Target, the flagellar assembly factor FliW from Campylobacterota: MQYQVKSTILGFESVECVELNEIDELFSTLRSCDGSVSFTLVNPYALREYSFNLPIAVRVLLDINEDSKVMVYNIAVIQDPLDESCINFLAPLIFNQDNATMAQAVLDVKNHPGLGLAEPIKKFKA

Starting design, an 84-residue minibinder: MSEALRRAVRDQLRLTRSALRRLRRAVDAGEPPSERDAGQAAYFLGFFEVPYAEAGYDLRNARGDIDLRERRVDEREERLRAAQ

Predicted starting complex, target first:
């Protein structure tokens, strides 16, 4: 399940192709197609209510419309213990499954006061 | 921990160490890190801290932060290995 990167992941601008692989309901991996870079992703809908204003530029870049099959994941930094792993809810990765494209959306903190840059998984358990 | 998740953690630790080495090279050269290197370090380290681009331009603070973060990576790798 490979995707073309249409708007770069911050710090990884040379990554233009990625492969998404599910581990379980909560975790996935995202690998560059050459295998040189790997990210751990979290499904936010397994943890919390999660909504945001998709920037118009991202919607245009990914050709998203009402009928598009869109997936949302967040980058996580895995910690020990695992429930202290931290998630960036202000920079979701948006995947359009219909055309195999993806982008990182960077959300405005002012318009999303309930979202943090580094929120631990344990904050959302029970 | 599933085998797939254990591999993901191991890969993340290797990439974190790689990012720290690139930052150290810039600091040792007396130069601010590139935007790419600062961004990769921010991903692996700086979700919890001040944006690394700002820290990277203050080399006195950056060296100490890099040293601390390398110790944390070493400790986590040791725990992961011991849990096998």
């Amino acid at each position: 399940m490979q995707y073309q990167v249409k708007s770069t992941i911050l710090g990884f601008e040379s990554v233009e192709c990625v492969e998404l692989n599910e581990i379980d309901e909560l975790f996935s991996t995202l690998r560059s197609c050459d295998g040189s870079v790997s990210f751990t992703l979290v499904n936010p809908y397994a943890l919390r209510e999660y909504s945001f204003n998709l920037p118009i530029a991202v919607r245009v870049l990914l050709d998203i419309n009402e009928d598009s099959k869109v997936m949302v994941y967040n980058i996580a930094v895995i910690q020990d213990p695992l429930d202290e792993s931290c998630i960036n809810f202000l920079a979701p990765l948006i995947f359009n499954q219909d055309n195999a494209t993806m982008a990182q959306a960077v959300l405005d903190v002012k318009n999303h006061p309930g979202l943090g840059l580094a929120e631990p998984i344990k904050k959302f358990k029970a | 921990m599933s085998e797939a998740l254990r591999r993901a953690v191991r890969d993340q630790l290797r990439l974190t160490r790689s990012a720290l080495r690139r930052l150290r090279r810039a600091v040792d050269a007396g130069e601010p890190p590139s935007e790419r290197d600062a961004g990769q370090a921010a991903y692996f380290l700086g979700f919890f801290e001040v944006p690394y681009a700002e820290a990277g331009y203050d080399l006195r603070n950056a060296r100490g932060d890099i040293d601390l973060r390398e110790r944390r990576v070493d400790e986590r790798e040791e725990r992961l290995r011991a849990a096998q």

The site lay mostly on the target's strands and adjoining loops. The binder's first helix ran past target Ile23, Phe27, Ser38 and Ile78, its second met target Gly11, Phe12 and Phe39, and its third reached target Gln79 and Asp80. Every structure and effect on binding described here came from computation, not from experiment. All changes were to the binder, and each mutant was compared with the parent sequence, meaning the best design up to that point.

The first mutant changed Ala53 to Arg, in a loop with no steady hold on the target. Computed binding stayed about level. The arginine found no partner either, and although binder Phe48 slipped off target Val77 and Ala118, the change was not kept.

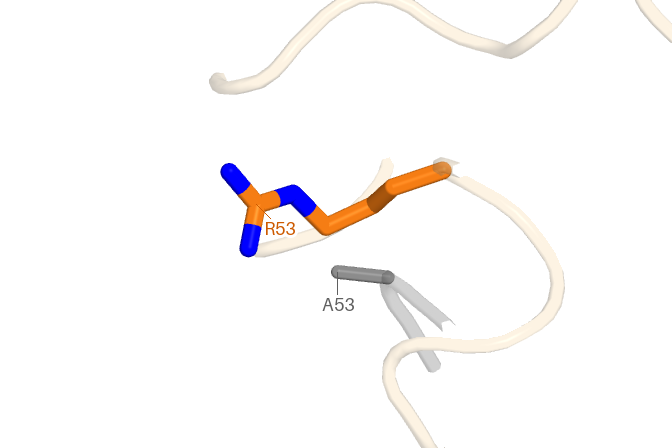
Ala53 to Arg, with the old binder laid onto the new pose and no target residue near enough to draw; close-ups show old side chains in gray, new ones in orange and target residues in blue. The close-ups each come from a single predicted structure, whose polar contacts are dashed; the text goes by what most predictions agree on, which may be fewer bonds.

Next came Phe48 to His, replacing a ring that rested against target Val77, Cys86 and Ala118. This mutant ranked about the same, so the parent sequence stood. The more polar histidine kept only Ala118, suggesting that the other contacts contributed little.

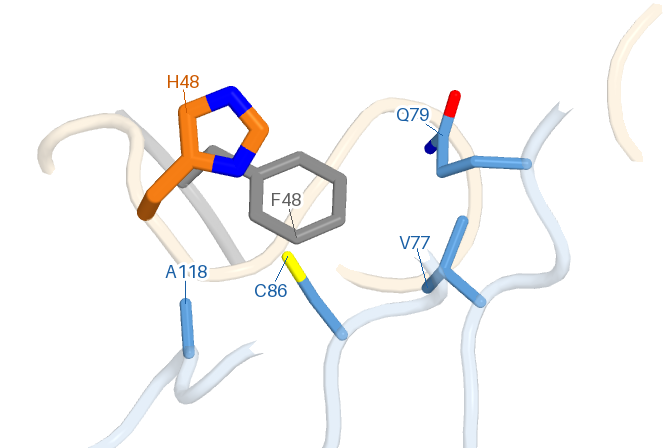
Phe48 to His, with target Val77, Gln79, Cys86 and Ala118.

Ala8 to Gly removed a first-helix methyl group that grazed target Ile23, Thr29 and Thr40. The mutant was predicted to bind worse and was dropped. It could not be placed reliably on the target, perhaps because glycine loosened the helix and left a gap.

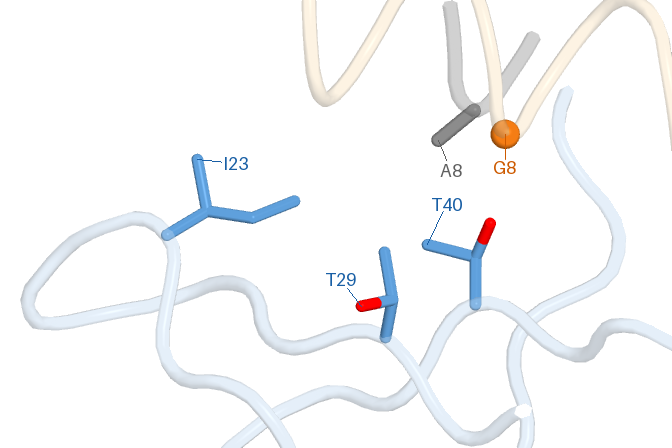
Ala8 to Gly, with target Ile23, Thr29 and Thr40.

Leu5 to Ile, Phe44 to Leu and Arg79 to Ile were made together. Leu5 had nestled against target Ile23, Phe27 and Leu82, Phe44 against target Phe12, and Arg79 had formed a salt bridge with target Asp80. Computed binding fell sharply, no dependable pose emerged, and the set was discarded. Reshaping hydrophobic contacts or removing the charge pair could each have contributed.

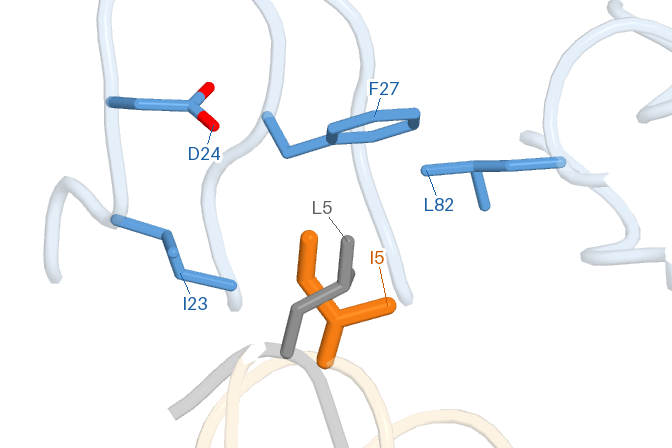
Leu5 to Ile, with target Ile23, Asp24, Phe27 and Leu82.

Another mutant combined Leu5 to Thr, Gln12 to Glu, Glu35 to Ser and Arg63 to Glu. Leu5 had its hydrophobic patch, Gln12 lay on target Val77 and Ile78 and hydrogen-bonded to the Ile78 backbone, and the other two had no lasting contact. It ranked far worse and was set aside, its position uncertain. Threonine offers less nonpolar surface, and glutamate lacks glutamine's hydrogen-bond donor, so either may have hurt.

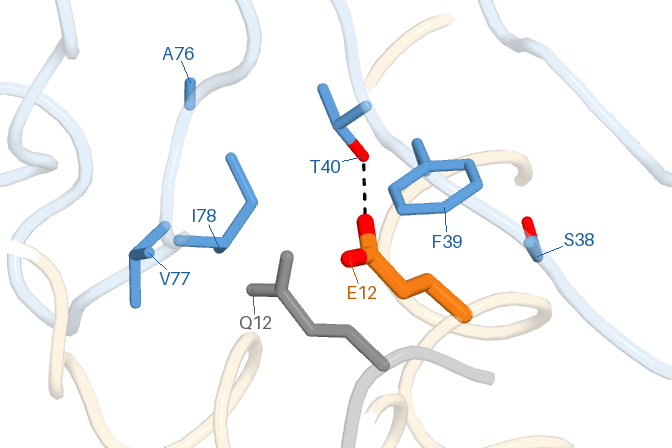
Gln12 to Glu, with target Ser38, Phe39, Thr40, Ala76, Val77 and Ile78.

Gly39 to Ala altered a second-helix position with no regular target contact. This was predicted to stabilize the complex, and the mutant became the parent sequence. The new methyl only brushed target Gly11, so the gain may have owed more to alanine's greater preference for helices.

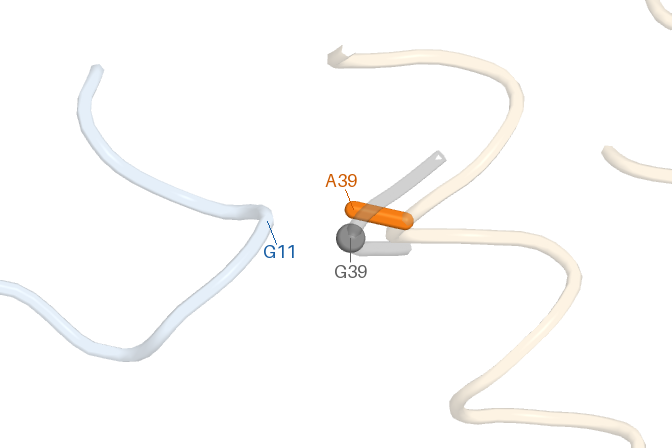
Gly39 to Ala, with target Gly11.

Then came Ala4 to Phe, Leu5 to Met, Gln12 to Met and Arg36 to Leu. Ala4 had touched target Ile23, Arg36 had skimmed target Gly11, and Leu5 and Gln12 held the contacts already described. By the model, the mutant was much less likely to bind, and it was abandoned. With no trustworthy pose, crowding at position 4 and the loss of Gln12's amide remained only guesses.

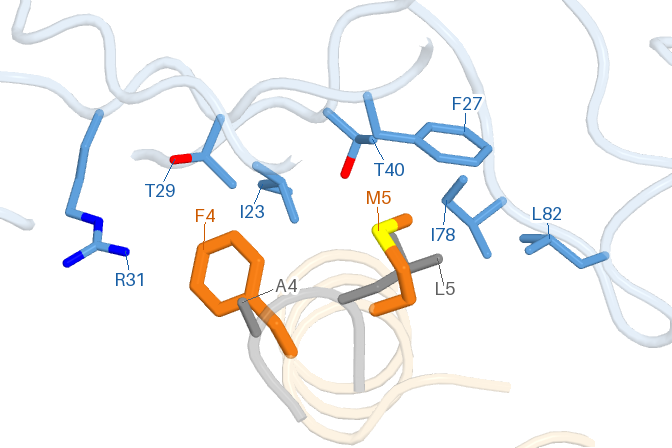
Leu5 to Met and Ala4 to Phe, with target Ile23, Phe27, Thr29, Arg31, Thr40, Ile78 and Leu82.

Val9 to Leu lengthened a first-helix side chain that leaned on target Ile78. Predicted binding hardly moved, and valine stayed. Leucine met the same isoleucine and reached nothing new.

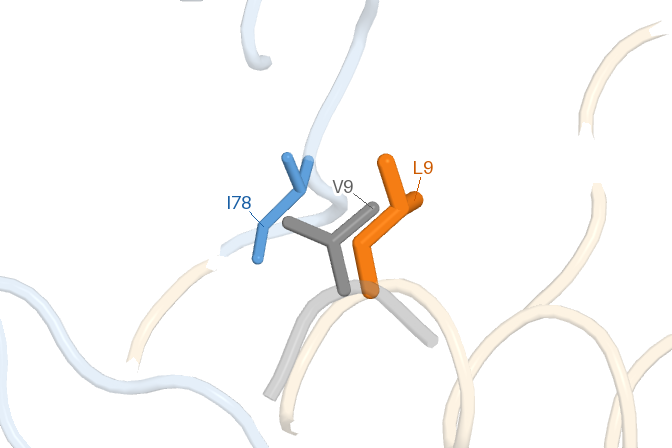
Val9 to Leu, with target Ile78.

Ala4 to Phe was also tried with Leu5 to Phe, Arg36 to His and Arg79 to Asp. The old residues had touched, respectively, target Ile23, the patch around Phe27, Gly11 and Asp80. The combination was predicted to destabilize the complex severely and went no further. No convincing pose was found. The neighbouring rings may have been too bulky, and an aspartate facing target Asp80 would be expected to repel it.

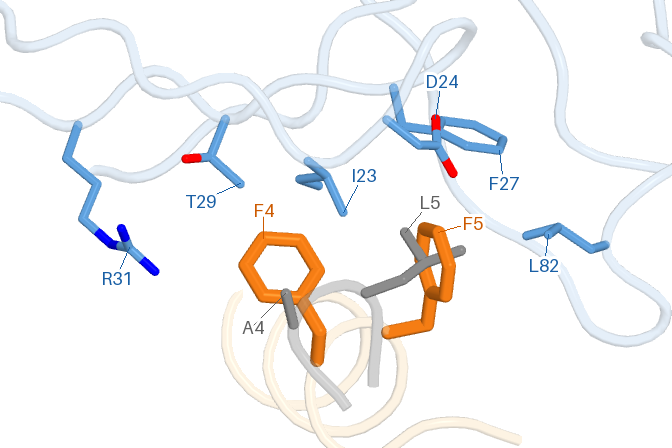
Leu5 to Phe and Ala4 to Phe, with target Ile23, Asp24, Phe27, Thr29, Arg31 and Leu82.

The next mutant carried Ala8 to Gln, Leu15 to Gln, Pro32 to Arg and Arg76 to Gln. Ala8 had made only glancing contact, Leu15 had covered target Val37 and Ser38, Pro32 had no steady partner, and Arg76 had hydrogen-bonded to the backbone of target Ile78. Computed binding went up, making this the new parent sequence.

Gln8 settled against target Ile23, Thr29 and Thr40 and hydrogen-bonded to Ser38 and Thr40, while Gln15 bonded to the Ser38 backbone. Arg32 stayed clear of the target, Gln76 just reached target Gln79 and Asp80, and binder Ala4 left target Ile23. Amides plausibly suited this hydroxyl-bearing strand, though no single change could be credited.

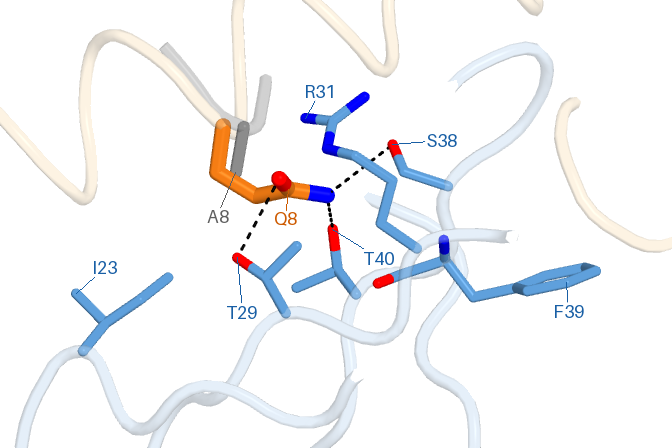
Ala8 to Gln, with target Ile23, Thr29, Arg31, Ser38, Phe39 and Thr40.

Gln8 to Asn, Arg36 to Lys and Leu45 to Tyr followed. Gln8 had that hydrogen-bond network, Arg36 rested on target Gly11, and Leu45 had no consistent contact. This mutant ranked much worse and was not retained. Asn8 bonded to target Arg31, Thr40 and the Phe39 backbone but lost Ile23 and Ser38. Lys36 kept target Gly11, and Tyr45 grazed target Val77. Binder Gln15 and Phe44 also lost packing on target Ser38 and Phe12, hinting that the whole fit had shifted.

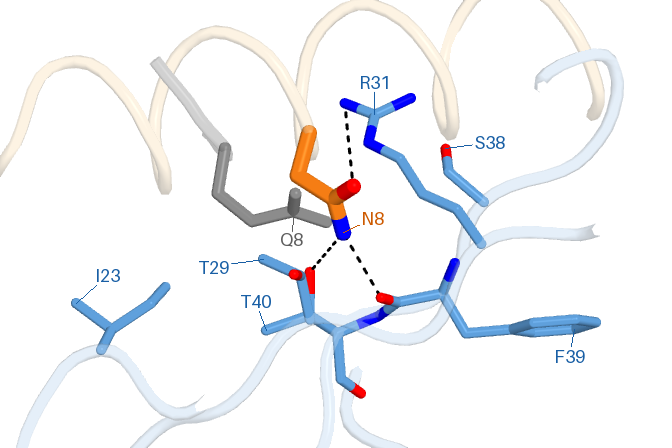
Gln8 to Asn, with target Ile23, Thr29, Arg31, Ser38, Phe39 and Thr40.

Leu5 to Met, Gln8 to Glu, Asp11 to Phe and Ala42 to Pro made up another mutant. Leu5 had lain on target Ile23 and Phe27, Gln8 had bonded to target Ser38 and Thr40, Asp11 had lightly touched target Arg31 and Ser38, and Ala42 faced no target residue. Predicted binding dropped steeply, so the parent sequence remained. Met5 preserved leucine's contacts, Glu8 gained a salt bridge to target Arg31 but lost Ile23 and Thr40, and Phe11 sat on target Ser38. Pro42 made no contact, but a proline inside the second helix may have distorted it.

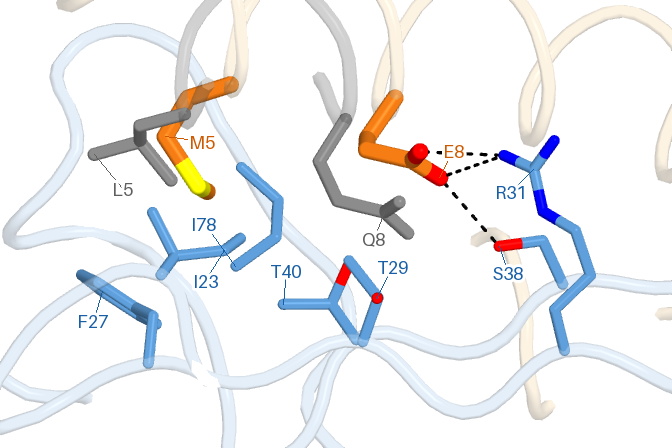
Gln8 to Glu and Leu5 to Met, with target Ile23, Phe27, Thr29, Arg31, Ser38, Thr40 and Ile78.

Val9 to Leu was tried again on the current parent sequence, where valine still touched target Ile78. This time it was predicted to bind better and was carried forward. Leucine now reached target Gln79 as well. The intervening changes may have positioned the helix so that the extra length became useful.

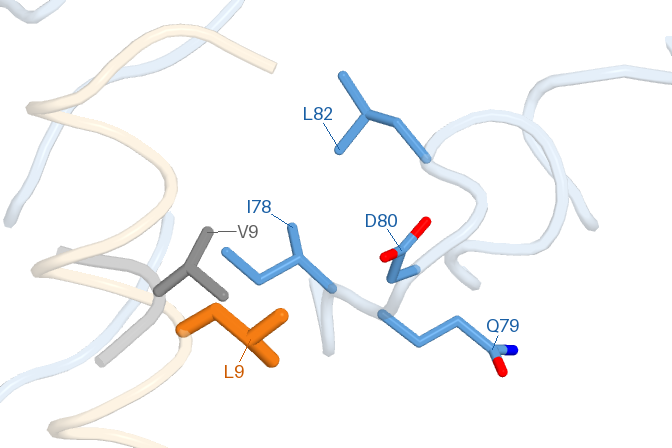
Val9 to Leu, with target Ile78, Gln79, Asp80 and Leu82.

Thr16 to Ser trimmed a first-helix residue that had no stable contact. The ranking was essentially unchanged, and threonine was retained. Serine did not engage the target either. Binder Tyr43 picked up target Ile9, Leu10 and Gln104, without evident benefit.

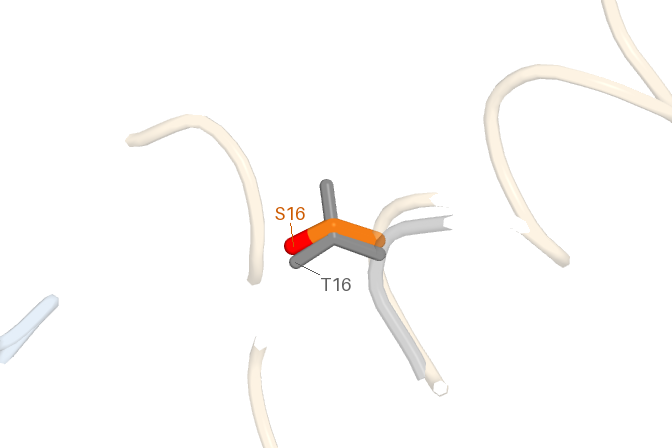
Thr16 to Ser, with no target residue close enough to draw.

Asp11 to Gly, Gln12 to Arg, Glu49 to Gln and Gln76 to Arg came as a group. By now Asp11 had a salt bridge to target Arg31 and a hydrogen bond to Ser38, and Gln76 had a bond to the target's Asp80 backbone. Gln12 still held target Val77 and Ile78, while Glu49 had no partner. The mutant was predicted to bind far worse and was rejected.

Arg12 kept glutamine's contacts, and both new arginines bonded to target Gln79, but Gly11 and Gln49 held nothing. Binder Gln8 lost packing and Gln15 lost its backbone bond. Despite some gains near the start of the helix, glycine may have both removed an anchor and made the helix more flexible.

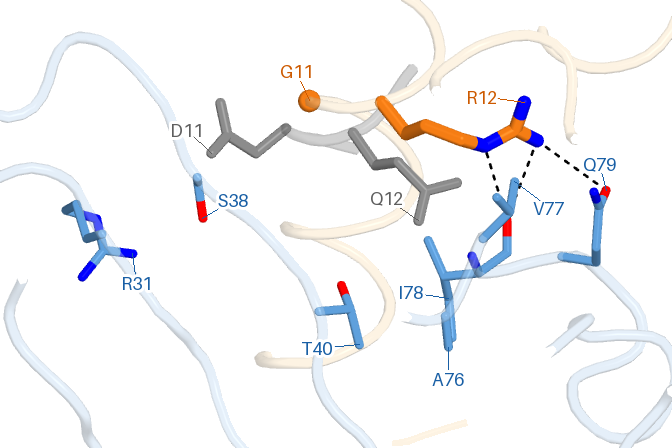
Gln12 to Arg and Asp11 to Gly, with target Arg31, Ser38, Thr40, Ala76, Val77, Ile78 and Gln79.

Gln40 to Tyr replaced a second-helix residue that lay against target Gly11 and Phe12 and hydrogen-bonded to the Gly11 backbone. Computed binding went down, so glutamine stayed. Tyrosine kept only Phe12, and the ring apparently could not make up for the lost hold on Gly11.

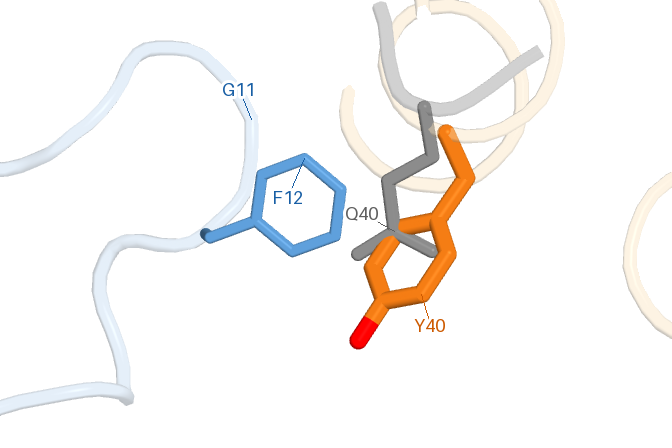
Gln40 to Tyr, with target Gly11 and Phe12.

Another set was Asp11 to Ala, Val50 to Gly, Gln76 to Glu and Arg79 to Ile. Asp11 had engaged target Arg31 and Ser38, Val50 had no steady contact, and Gln76 and Arg79 had both bonded to the target's Asp80 backbone. The model made this mutant less likely to bind, and it was passed over. Ala11 and Gly50 had no partners, Glu76 scarcely reached target Gln79, and Ile79 merely leaned on target Asp80. The lost polar contacts, and added negative charge near Asp80, were plausible causes.

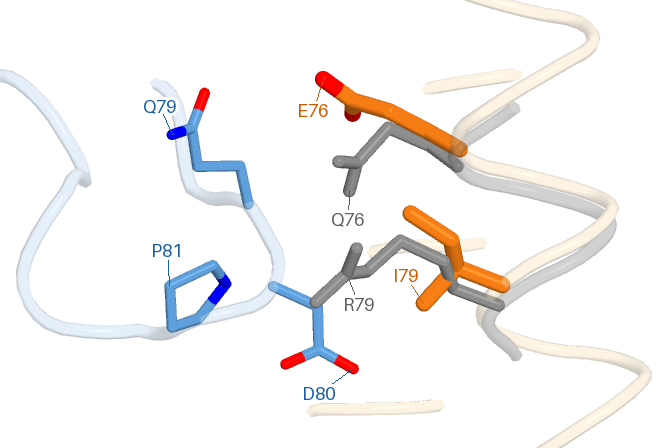
Gln76 to Glu and Arg79 to Ile, with target Gln79, Asp80 and Pro81.

Ala4 to Pro, Gln8 to Ala and Tyr43 to Gln were then combined. Ala4 had grazed target Ile23, Gln8 had bonded to target Ser38 and Thr40, and Tyr43 had packed against target Phe12, Phe39 and Ile75. The mutant ranked better and took over as the parent sequence.

Pro4 sat against target Ile23, near the start of the helix where proline is often tolerated. Ala8 made only light contact, so Gln8's hydrogen bonds were dispensable here. Gln43 kept target Phe12 and bonded to the Leu10 backbone. Binder Phe44 gained target Phe39, and binder Phe47 gained target Ile75 and Ala76, while Asp11 lost target Ser38 and Phe48 lost target Asn88. Removing the tyrosine may have let the phenylalanines settle in, but that change was never isolated.

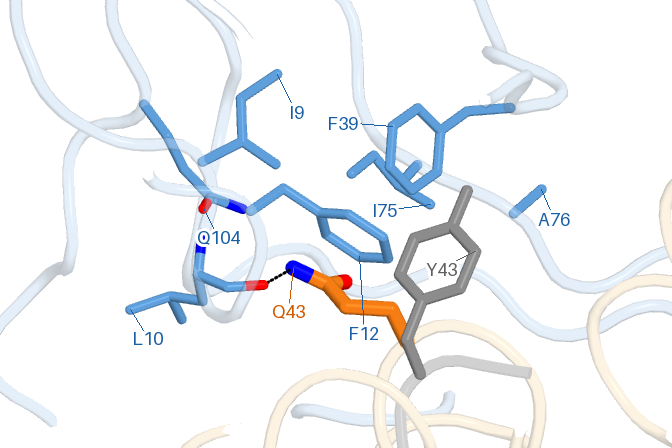
Tyr43 to Gln, with target Ile9, Leu10, Phe12, Phe39, Ile75, Ala76 and Gln104.

Gln12 to Asp, Gln15 to Leu, Phe47 to Leu and Gln76 to Lys were tested together. The glutamines had bonded to the target backbone at Ile78, Ser38 and Asp80, respectively, and Phe47 had sat among target Ile75, Ala76, Val77, Ile87, Asn88, Leu117 and Ala118. Computed binding plunged, and the changes were not kept. No reliable pose remained, perhaps because backbone bonds and a well-surrounded ring were disturbed at once.

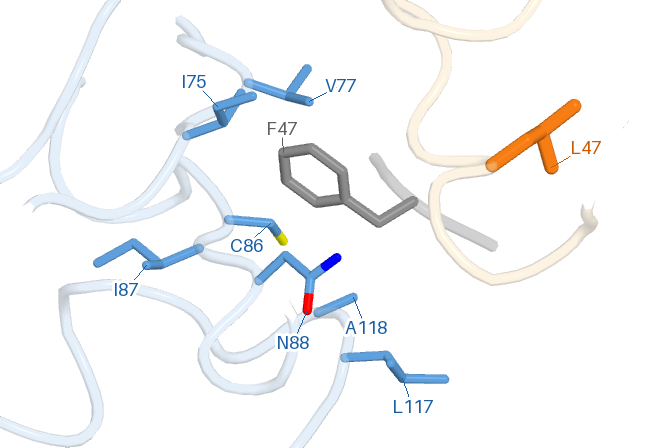
Phe47 to Leu, with target Ile75, Val77, Cys86, Ile87, Asn88, Leu117 and Ala118.

The best design overall was the mutant that introduced Pro4 and Gln43. It ranked far better than the start, had a confidently predicted interface, and also carried Leu9, Gln15, Arg32, Ala39 and Gln76.

Final design: MSEPLRRALRDQLRQTRSALRRLRRAVDAGERPSERDAAQAAQFLGFFEVPYAEAGYDLRNARGDIDLRERRVDEQEERLRAAQ

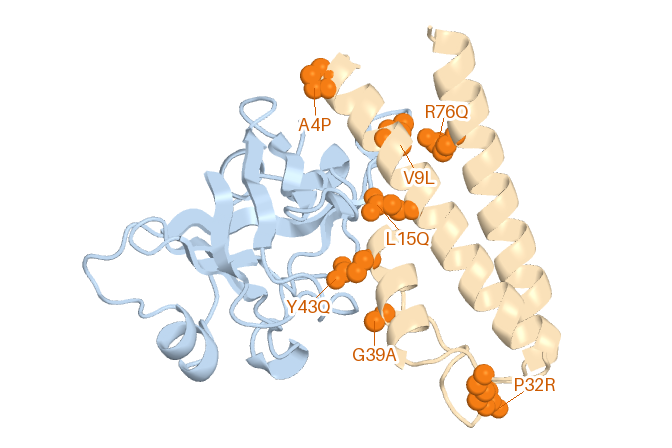
The whole final complex, with the target pale blue, the binder pale orange and side chains that differ from the start as orange spheres.

Overall, the predictions favored nonpolar packing flanked by hydrogen bonds to the target's backbone. On the binder, Pro4 and Leu5 covered the target's Ile23 and Phe27 patch, Leu9 met target Ile78 and Gln79, Phe44 met target Phe12 and Phe39, and Phe47 occupied the region around target Val77 and Leu117. Glutamines at binder positions 12, 15, 40, 43 and 76 bonded to the target backbone at Ile78, Ser38, Gly11, Leu10 and Asp80. Binder Arg36 and Arg79 engaged the acidic target residues Glu13 and Asp80.

Single changes argued for alanine over glycine at binder positions 8 and 39, and against tyrosine at 40. Evidence from combined changes was weaker, but it favored keeping Leu5, Asp11, Gln12, Arg36 and Arg79, and avoiding bulky rings at position 4, proline in mid-helix, and acidic side chains facing target Asp80.